The target was an HTH cro/C1-type domain-containing protein from Rhodospirillales, or possibly one domain of it.

Target sequence: MTNINFNNVINRLKAAGKIKSEADMGNLLGKGPSYVSSRKSKNRPPSLDALTHLAFNLEQDIQEFQDEAREGLASVEEWESASILWELQNEVFAVIRETVQRDRPEVFDRHPELKRMTSWIKD

Starting minibinder sequence: MSKKRSSKSIAEFNREIFSIVDELADEVEEIMDEENLDVVDALPDVIKAVEDALANVKNPDIRGLRDVIIGFVARDLFKRRRARRR

A model of the two together, with the target as the first chain:
Amino acid sequence: MTNINFNNVINRLKAAGKIKSEADMGNLLGKGPSYVSSRKSKNRPPSLDALTHLAFNLEQDIQEFQDEAREGLASVEEWESASILWELQNEVFAVIRETVQRDRPEVFDRHPELKRMTSWIKD
Amino acid sequence: MSKKRSSKSIAEFNREIFSIVDELADEVEEIMDEENLDVVDALPDVIKAVEDALANVKNPDIRGLRDVIIGFVARDLFKRRRARRR
Repeated sequence: MTNINFNNVINRLKAAGKIKSEADMGNLLGKGPSYVSSRKSKNRPPSLDALTHLAFNLEQDIQEFQDEAREGLASVEEWESASILWELQNEVFAVIRETVQRDRPEVFDRHPELKRMTSWIKD
Repeated sequence: MSKKRSSKSIAEFNREIFSIVDELADEVEEIMDEENLDVVDALPDVIKAVEDALANVKNPDIRGLRDVIIGFVARDLFKRRRARRR
């Protein structure tokens, strides 16, 4: 029953300043600019592959932010944006863990870094 | 004290946060060593340490960053453990 809501994720990514449009979201999912609208019109959630790309892009963004912030360069607004991305990443991790455990357990054997990354914050 | 919009004020804000992060990572790493825990097993200790530290912080902008500070402590601990595998 736990699914990613495209509009909720898009609005939060916009609030964090990471995207301007649905088409930009497609890029974060490792897909084309029509991916989101196509999935929404068919009432289908993002695929596991798409969620994995999103999780990886969020991790990269958060790591880059941490590096900048340790240099003393991050504003309060940038910290608030990072908080949004962190909360979203935790939700994406939970969906990935559920999906892999339920449907595709071999994915964690093939991608041990994904297993480690998505297990940092437990339910 | 000057107006609160200087770059020095931004640097002090970041330094205060990472002083907390680094101190708590040291504290929790000691617990992990003593109890032979990995980072995932130690996450309750991270959360409690961050909550206790933030209870003493006056700046509401820092206290509002609870979840991201938890994440940074956990990430720091993960990096420390990977460095030890060599």

All structures and outcomes described here were predicted by computation, and none was measured in an experiment.

The first variant carried aspartate in place of the binder's Asn14, glutamine in place of Phe72 and asparagine in place of Asp76, and it was predicted to bind far worse than the starting design. Asn14, in the first helix, had lain against the target's Ala69, Gly72 and Ala74, hydrogen bonding to Trp79 and to the backbone of Gly72 and Ala74. In the third helix, Phe72 had packed against the target's Phe65, Gln66 and Trp79, while Asp76 had formed a salt bridge with its Arg70. The variant could not be placed reliably on the target. Losing a hydrogen-bond donor, an aromatic ring or a charge could each have contributed.

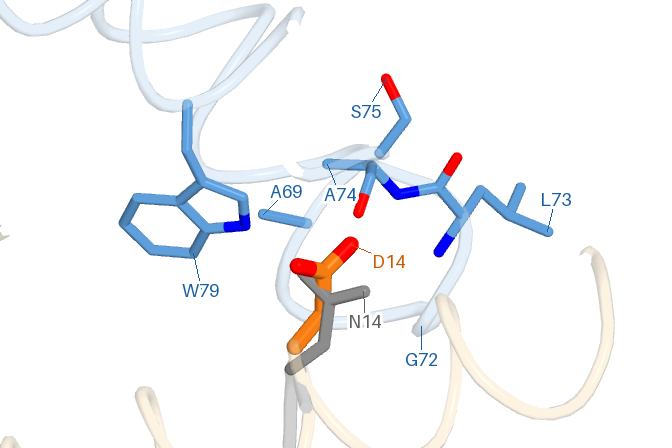
Aspartate in place of Asn14, overlaid on the earlier design's pose near the target's Ala69, Gly72, Ala74 and Trp79, with the old side chain in gray, the new one in orange and target residues in blue. Throughout, dashed lines are the polar contacts of just the one model drawn; the text counts only contacts that most of the models share.

Glutamate in place of Phe78, in the binder's third helix, had essentially no predicted effect. The ring had rested on the target's Arg116 and Trp120, whereas the glutamate formed a salt bridge with Arg116. Elsewhere, the binder's Phe13 lost contact with the target's Val76. The new charge pair may have made up for the lost packing, and the starting design stayed in the lead.

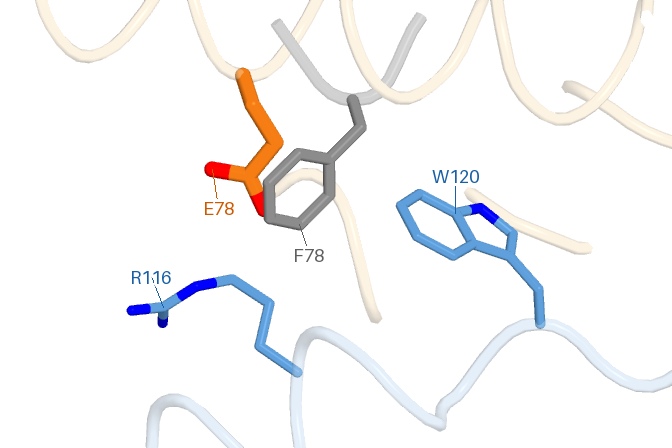
Glutamate in place of Phe78, with the target's Arg116 and Trp120.

A variant with lysine in place of the binder's Asp22, phenylalanine in place of Leu43 and phenylalanine in place of Leu65 was expected to reduce affinity. Asp22, in the first helix, had paired with the target's Arg70, so lysine reversed a complementary charge. Leu43 in the second helix and Leu65 in the third had touched the target's Trp120 and Trp79, respectively, where larger rings might not fit. No dependable binding position emerged, and the loss could not be assigned to any one edit.

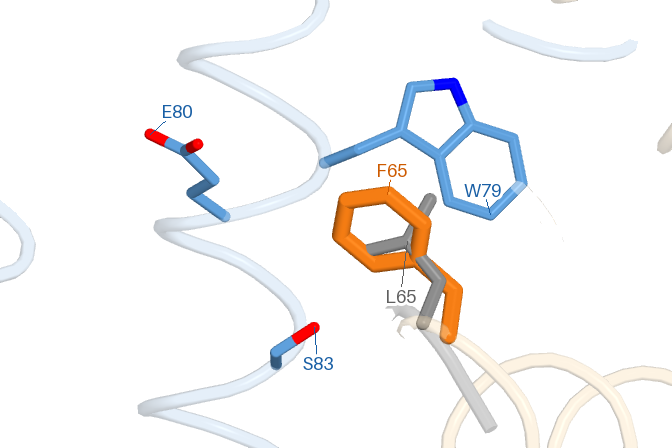
Phenylalanine in place of Leu65, with the target's Trp79, Glu80 and Ser83.

With glycine in place of Asn36, the binder scored about level with the starting design, and the edit was not kept. Neither residue made steady contact with the target from this loop position. The binder's Asn14 lost its hydrogen bond to the backbone of the target's Gly72, apparently at little cost.

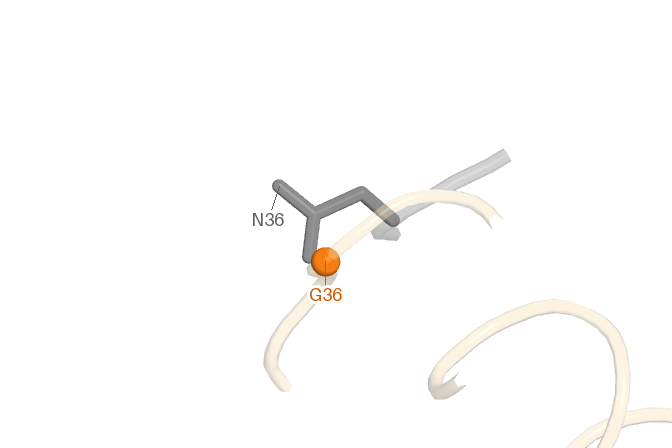
Glycine in place of Asn36, with no target residue near enough to be drawn.

For glutamine in place of the binder's Asp22, the predicted effect was negative. The aspartate had formed a salt bridge with the target's Arg70, and with glutamine the arrangement of the complex became uncertain. Glutamine is polar but neutral, and longer than aspartate, so the result suggested that a short acidic side chain suited this position.

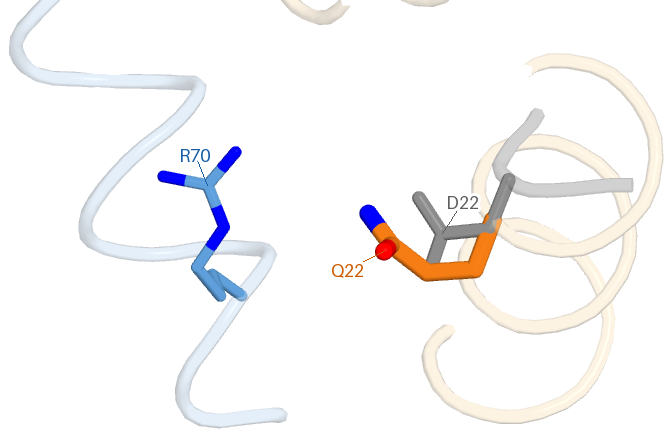
Glutamine in place of Asp22, with the target's Arg70.

Lysine in place of Phe18, in the binder's first helix, was expected to reduce affinity sharply. The phenylalanine had packed among the target's Gln66, Ala69, Arg70 and Trp79, and the lysine variant had no convincing bound structure. A flexible, positively charged chain was probably a poor substitute for a flat hydrophobic ring, especially beside an arginine.

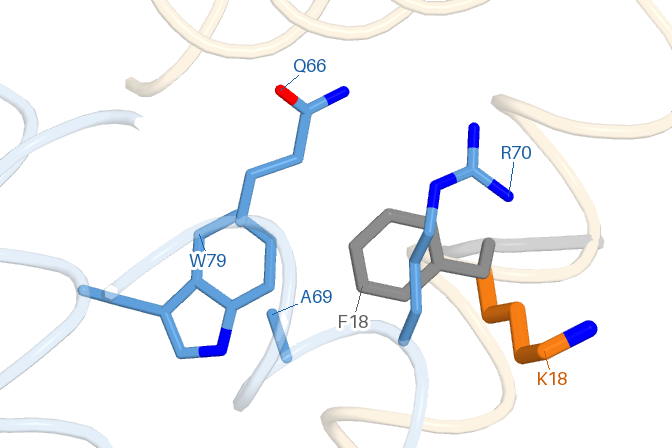
Lysine in place of Phe18, with the target's Gln66, Ala69, Arg70 and Trp79.

With isoleucine in place of Val68, in the third helix, the binder was predicted to bind far better. Valine had touched the target's Trp79 and Ser83. Isoleucine kept those contacts and also reached Ala82 and Trp86, spanning the stretch of target helix between the tryptophans. Its extra carbon probably filled space that valine had left open, burying more nonpolar surface. This variant became the best design so far and the basis for further edits.

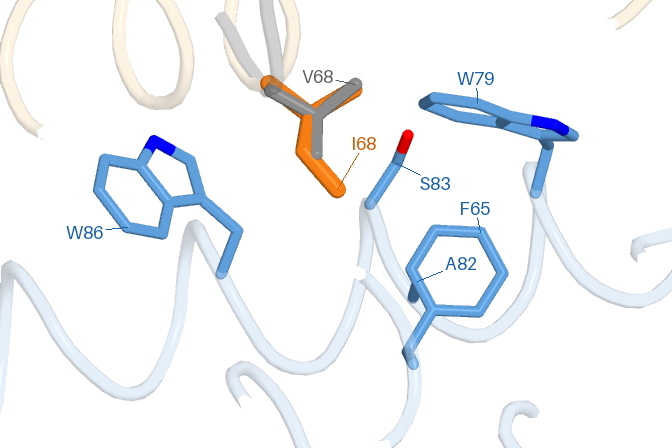
Isoleucine in place of Val68, with the target's Phe65, Trp79, Ala82, Ser83 and Trp86.

Aspartate in place of the binder's Phe78 left predicted affinity about unchanged, and it was not adopted. The aspartate gave up the ring's packing on the target's Arg116 for a salt bridge with it, while still touching Trp120. The binder's Val40 also gained contact with the target's Ser119. As with glutamate, charge pairing seemed an even trade for aromatic packing here.

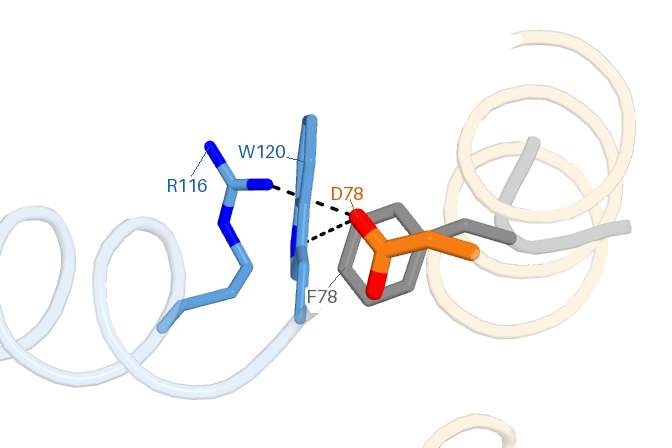
Aspartate in place of Phe78, with the target's Arg116 and Trp120.

Threonine in place of the binder's Ile10, asparagine in place of Asp67 and isoleucine in place of Ala74 together had a positive predicted effect. In the first helix, Ile10 had packed on the target's Leu73, whereas threonine only grazed the loop from Gly72 to Ser75. In the third helix, Asp67 had sat near the like charge of the target's Glu87. Asparagine hydrogen bonded to that glutamate and preserved the backbone hydrogen bond with Trp86. Isoleucine reached the target's Trp120, which Ala74 had not steadily touched, although the binder's Arg75 lost contact with that ring. The binder's Lys4 also gained a salt bridge with the target's Glu68, along with packing on Leu73 and a hydrogen bond to its backbone. Relieved repulsion and added packing were both plausible causes, but no edit was tested alone. All three were carried forward in the new best design so far.

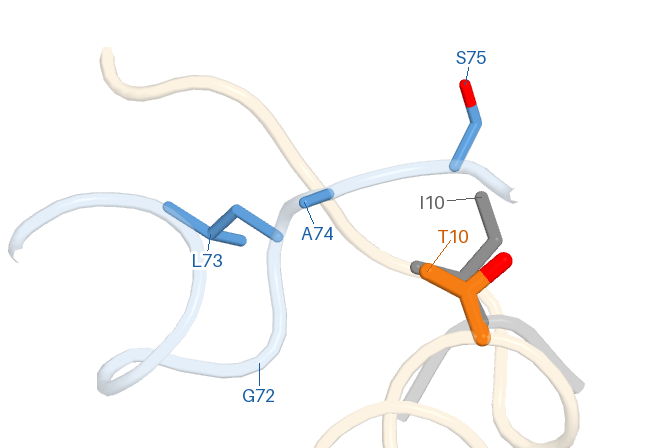
Threonine in place of Ile10, with the target's Gly72, Leu73, Ala74 and Ser75.

The variant with histidine in place of the binder's Asn14 scored far below the best design so far. Asparagine had fitted against the target's Ala69, Gly72 and Ala74, with hydrogen bonds to Trp79 and the Ala74 backbone. With histidine, no trustworthy placement was found. The site probably required the size and bonding geometry of a small amide, which would also fit the earlier loss in the variant containing aspartate here.

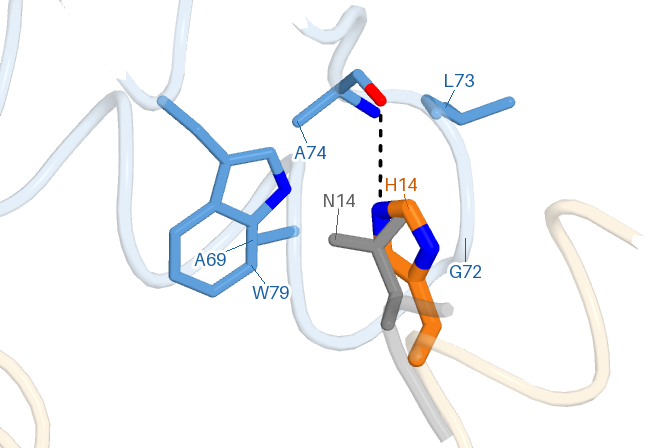
Histidine in place of Asn14, with the target's Ala69, Gly72, Leu73, Ala74 and Trp79.

Serine in place of the binder's Met1 was neutral in its predicted effect and was not retained. Neither side chain engaged the target steadily from the tip of the chain. Nearby, Lys4 stopped packing on the target's Leu73, with no evident penalty.

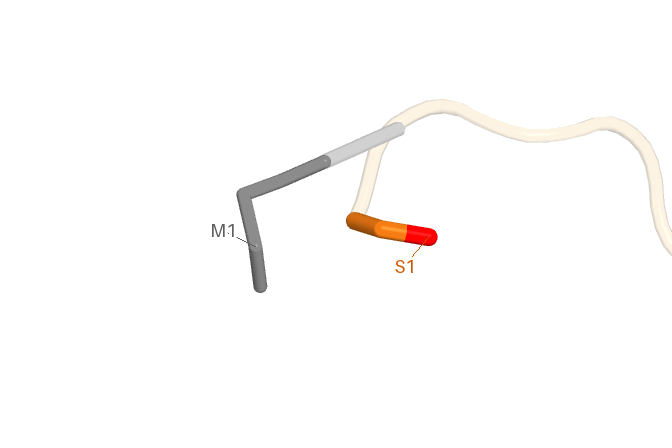
Serine in place of Met1, with no target residue near enough to be drawn.

Alanine in place of the binder's Leu65 was predicted to make binding much worse. Leucine had packed on the target's Trp79, while alanine made no steady contact. The binder's Lys4 also let go of the target's Glu68 and Leu73. New packing by the binder's Asn14 on Trp79 and Arg75 on Trp120 did not compensate. Shortening the side chain probably left a gap beside Trp79.

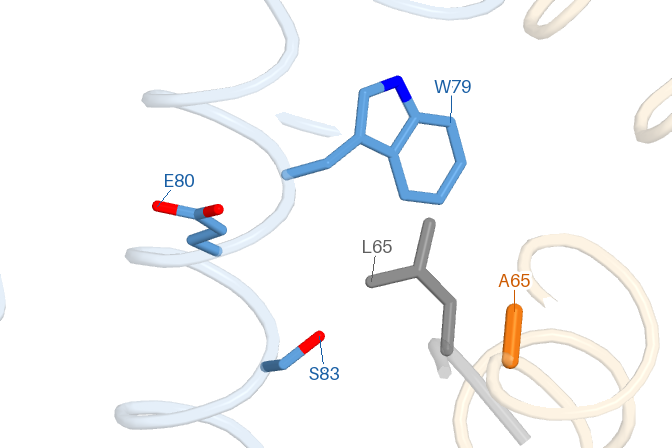
Alanine in place of Leu65, with the target's Trp79, Glu80 and Ser83.

Putting tryptophan in place of the binder's Phe18 gave a variant that scored on a par with the best design so far. The larger ring kept the contacts with the target's Ala69, Arg70 and Trp79, reached Gln66 and hydrogen bonded to the Ala69 backbone. The binder's Phe72 gained packing on the target's Ile62, but its Asp76 lost the salt bridge with Arg70. The site evidently had room for either aromatic residue, though the added contacts brought no net benefit, and phenylalanine stayed.

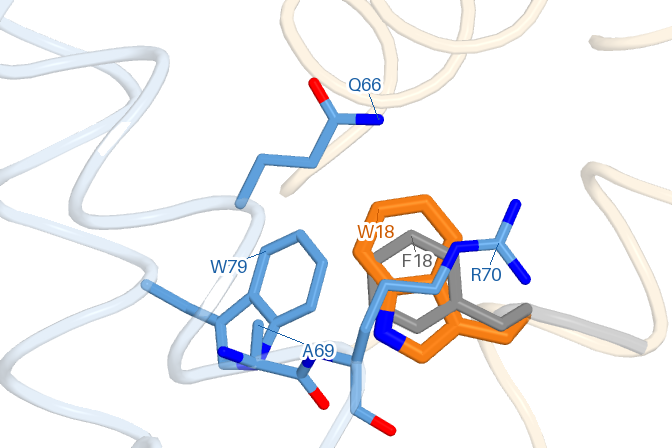
Tryptophan in place of Phe18, with the target's Gln66, Ala69, Arg70 and Trp79.

The predicted effect of leucine in place of the binder's Phe18, tyrosine in place of Arg75 and valine in place of Phe78 was strongly negative. Leucine retained contact with the target's Arg70 but lost Ala69 and Trp79. Arg75, in the third helix, had formed a salt bridge with the target's Glu59, hydrogen bonded to Gln63 and Gln66, and packed on Trp86. Tyrosine packed on Gln66 and Trp86 and hydrogen bonded to Gln89, but offered no charge to Glu59. Valine still touched the target's Trp120, as Phe78 had. The binder's Lys4 and Ser6 also came away from the target's Leu73. The edits at positions 18 and 75 seemed the likelier causes, although they could not be separated.

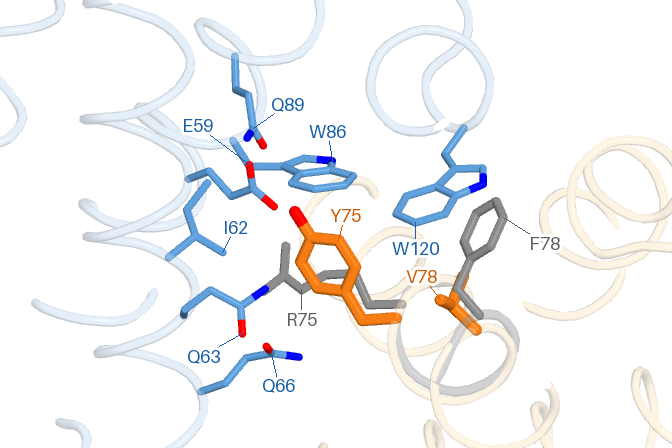
Tyrosine in place of Arg75 and valine in place of Phe78, with target residues including Glu59, Gln66, Trp86, Gln89 and Trp120.

A combination of phenylalanine in place of the binder's Ile17, glycine in place of Val40 and histidine in place of Arg75 was expected to reduce affinity greatly. Ile17, in the first helix, had packed on the target's Trp79, and Val40, in the second, on Ser119. Arg75 had contacted the target's Glu59, Gln63, Gln66 and Trp86. The variant's position on the target was unresolved. Crowding at Trp79, a helix loosened by glycine, or the shorter reach and mostly neutral state of histidine could each have played a part.

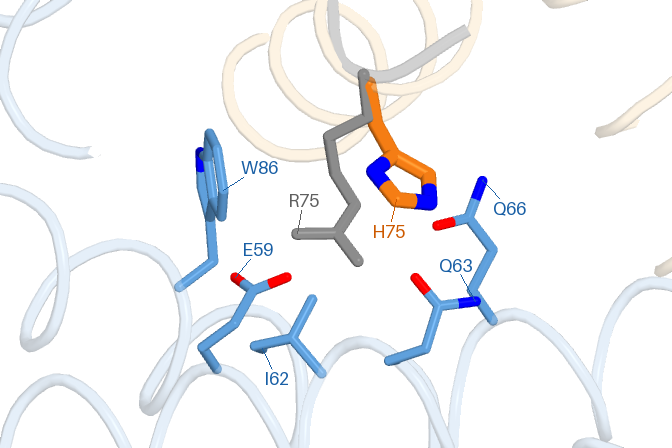
Histidine in place of Arg75, overlaid on the earlier design's pose near the target's Glu59, Ile62, Gln63, Gln66 and Trp86.

With proline in place of Asp22, the binder was predicted to bind far worse, and it had no reliable bound arrangement. Like glutamine and lysine, proline could not replace the salt bridge to the target's Arg70. It also lacks a backbone amide hydrogen and may have distorted the first helix, which would account for the large loss.

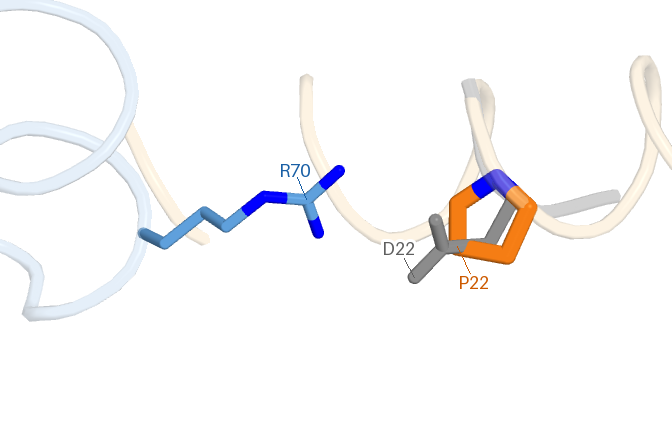
Proline in place of Asp22, with the target's Arg70.

Glutamate in place of the binder's Ile68 scored well below the best design so far, a large predicted loss. Where isoleucine had touched the target's Trp79, Ala82, Ser83 and Trp86, glutamate kept only Trp86, and the binder shifted. Its Lys4 lost the target's Glu68 and Leu73. Its Asn14 gained packing on Trp79, and its Phe72 gained packing on Trp86 and a backbone hydrogen bond with Gln66. A charge was probably costly to bury in this largely nonpolar patch, consistent with the predicted gain from enlarging valine to isoleucine.

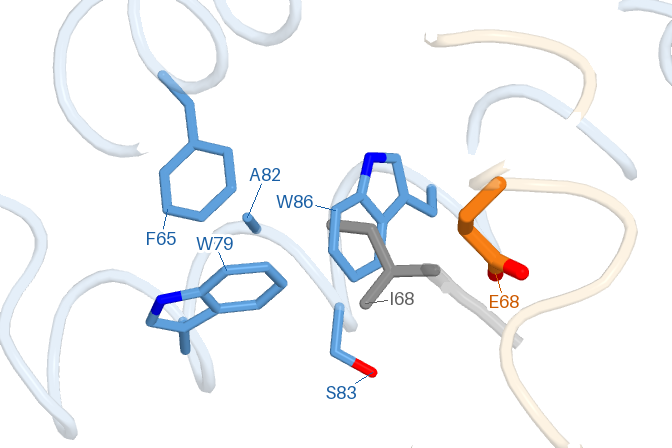
Glutamate in place of Ile68, with the target's Phe65, Trp79, Ala82, Ser83 and Trp86.

Serine in place of the binder's Asp76 made no appreciable difference to predicted binding and was not kept. The salt bridge with the target's Arg70 disappeared, and serine made no steady contact. That bridge therefore seemed dispensable, perhaps because the binder's Asp22 also paired with Arg70. This suggested that the first variant's loss owed more to its edits at positions 14 or 72.

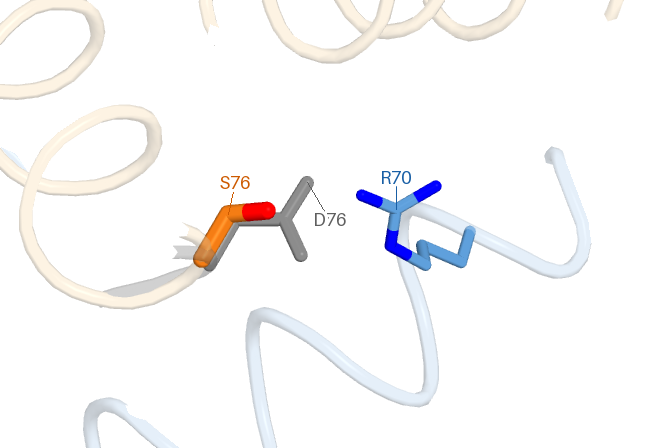
Serine in place of Asp76, with the target's Arg70.

The best design overall carried threonine in place of Ile10, asparagine in place of Asp67, isoleucine in place of Val68 and isoleucine in place of Ala74. It was predicted to bind far better than the starting design, with a confidently modelled interface.

Its sequence was: MSKKRSSKSTAEFNREIFSIVDELADEVEEIMDEENLDVVDALPDVIKAVEDALANVKNPDIRGLRNIIIGFVIRDLFKRRRARRR

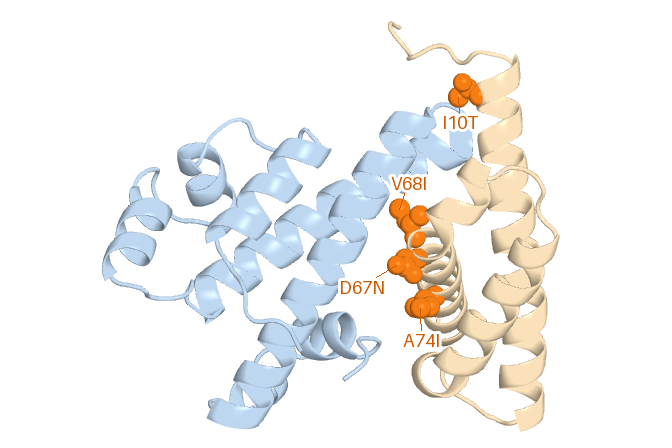
The whole final complex, with the target in pale blue, the binder in pale orange and the side chains that differ from the start as orange spheres.

The predictions favored a binder whose first and third helices surrounded the target's Trp79 with hydrophobic side chains. The clearest preferences were isoleucine at binder position 68, reaching across to the target's Trp86, leucine at 65, and phenylalanine or tryptophan at 18. The binder's Phe13, Ile17 and Phe72 completed this cluster, though none was tested alone. Around it, the predictions favored asparagine at binder position 14 for hydrogen bonds to the target's loop and Trp79, and aspartate at 22 opposite its Arg70. Support for Arg75 facing the target's Glu59, Asn67 beside its Glu87, Ile74 on its Trp120 and Thr10 near its loop came only from combined edits. Binder positions 1, 36, 76 and 78 tolerated the single edits tried. The changes to avoid, according to the predictions, were lysine at 18, glutamate at 68, a side chain as small as alanine at 65, histidine at 14, and loss of the acid at 22, particularly to proline.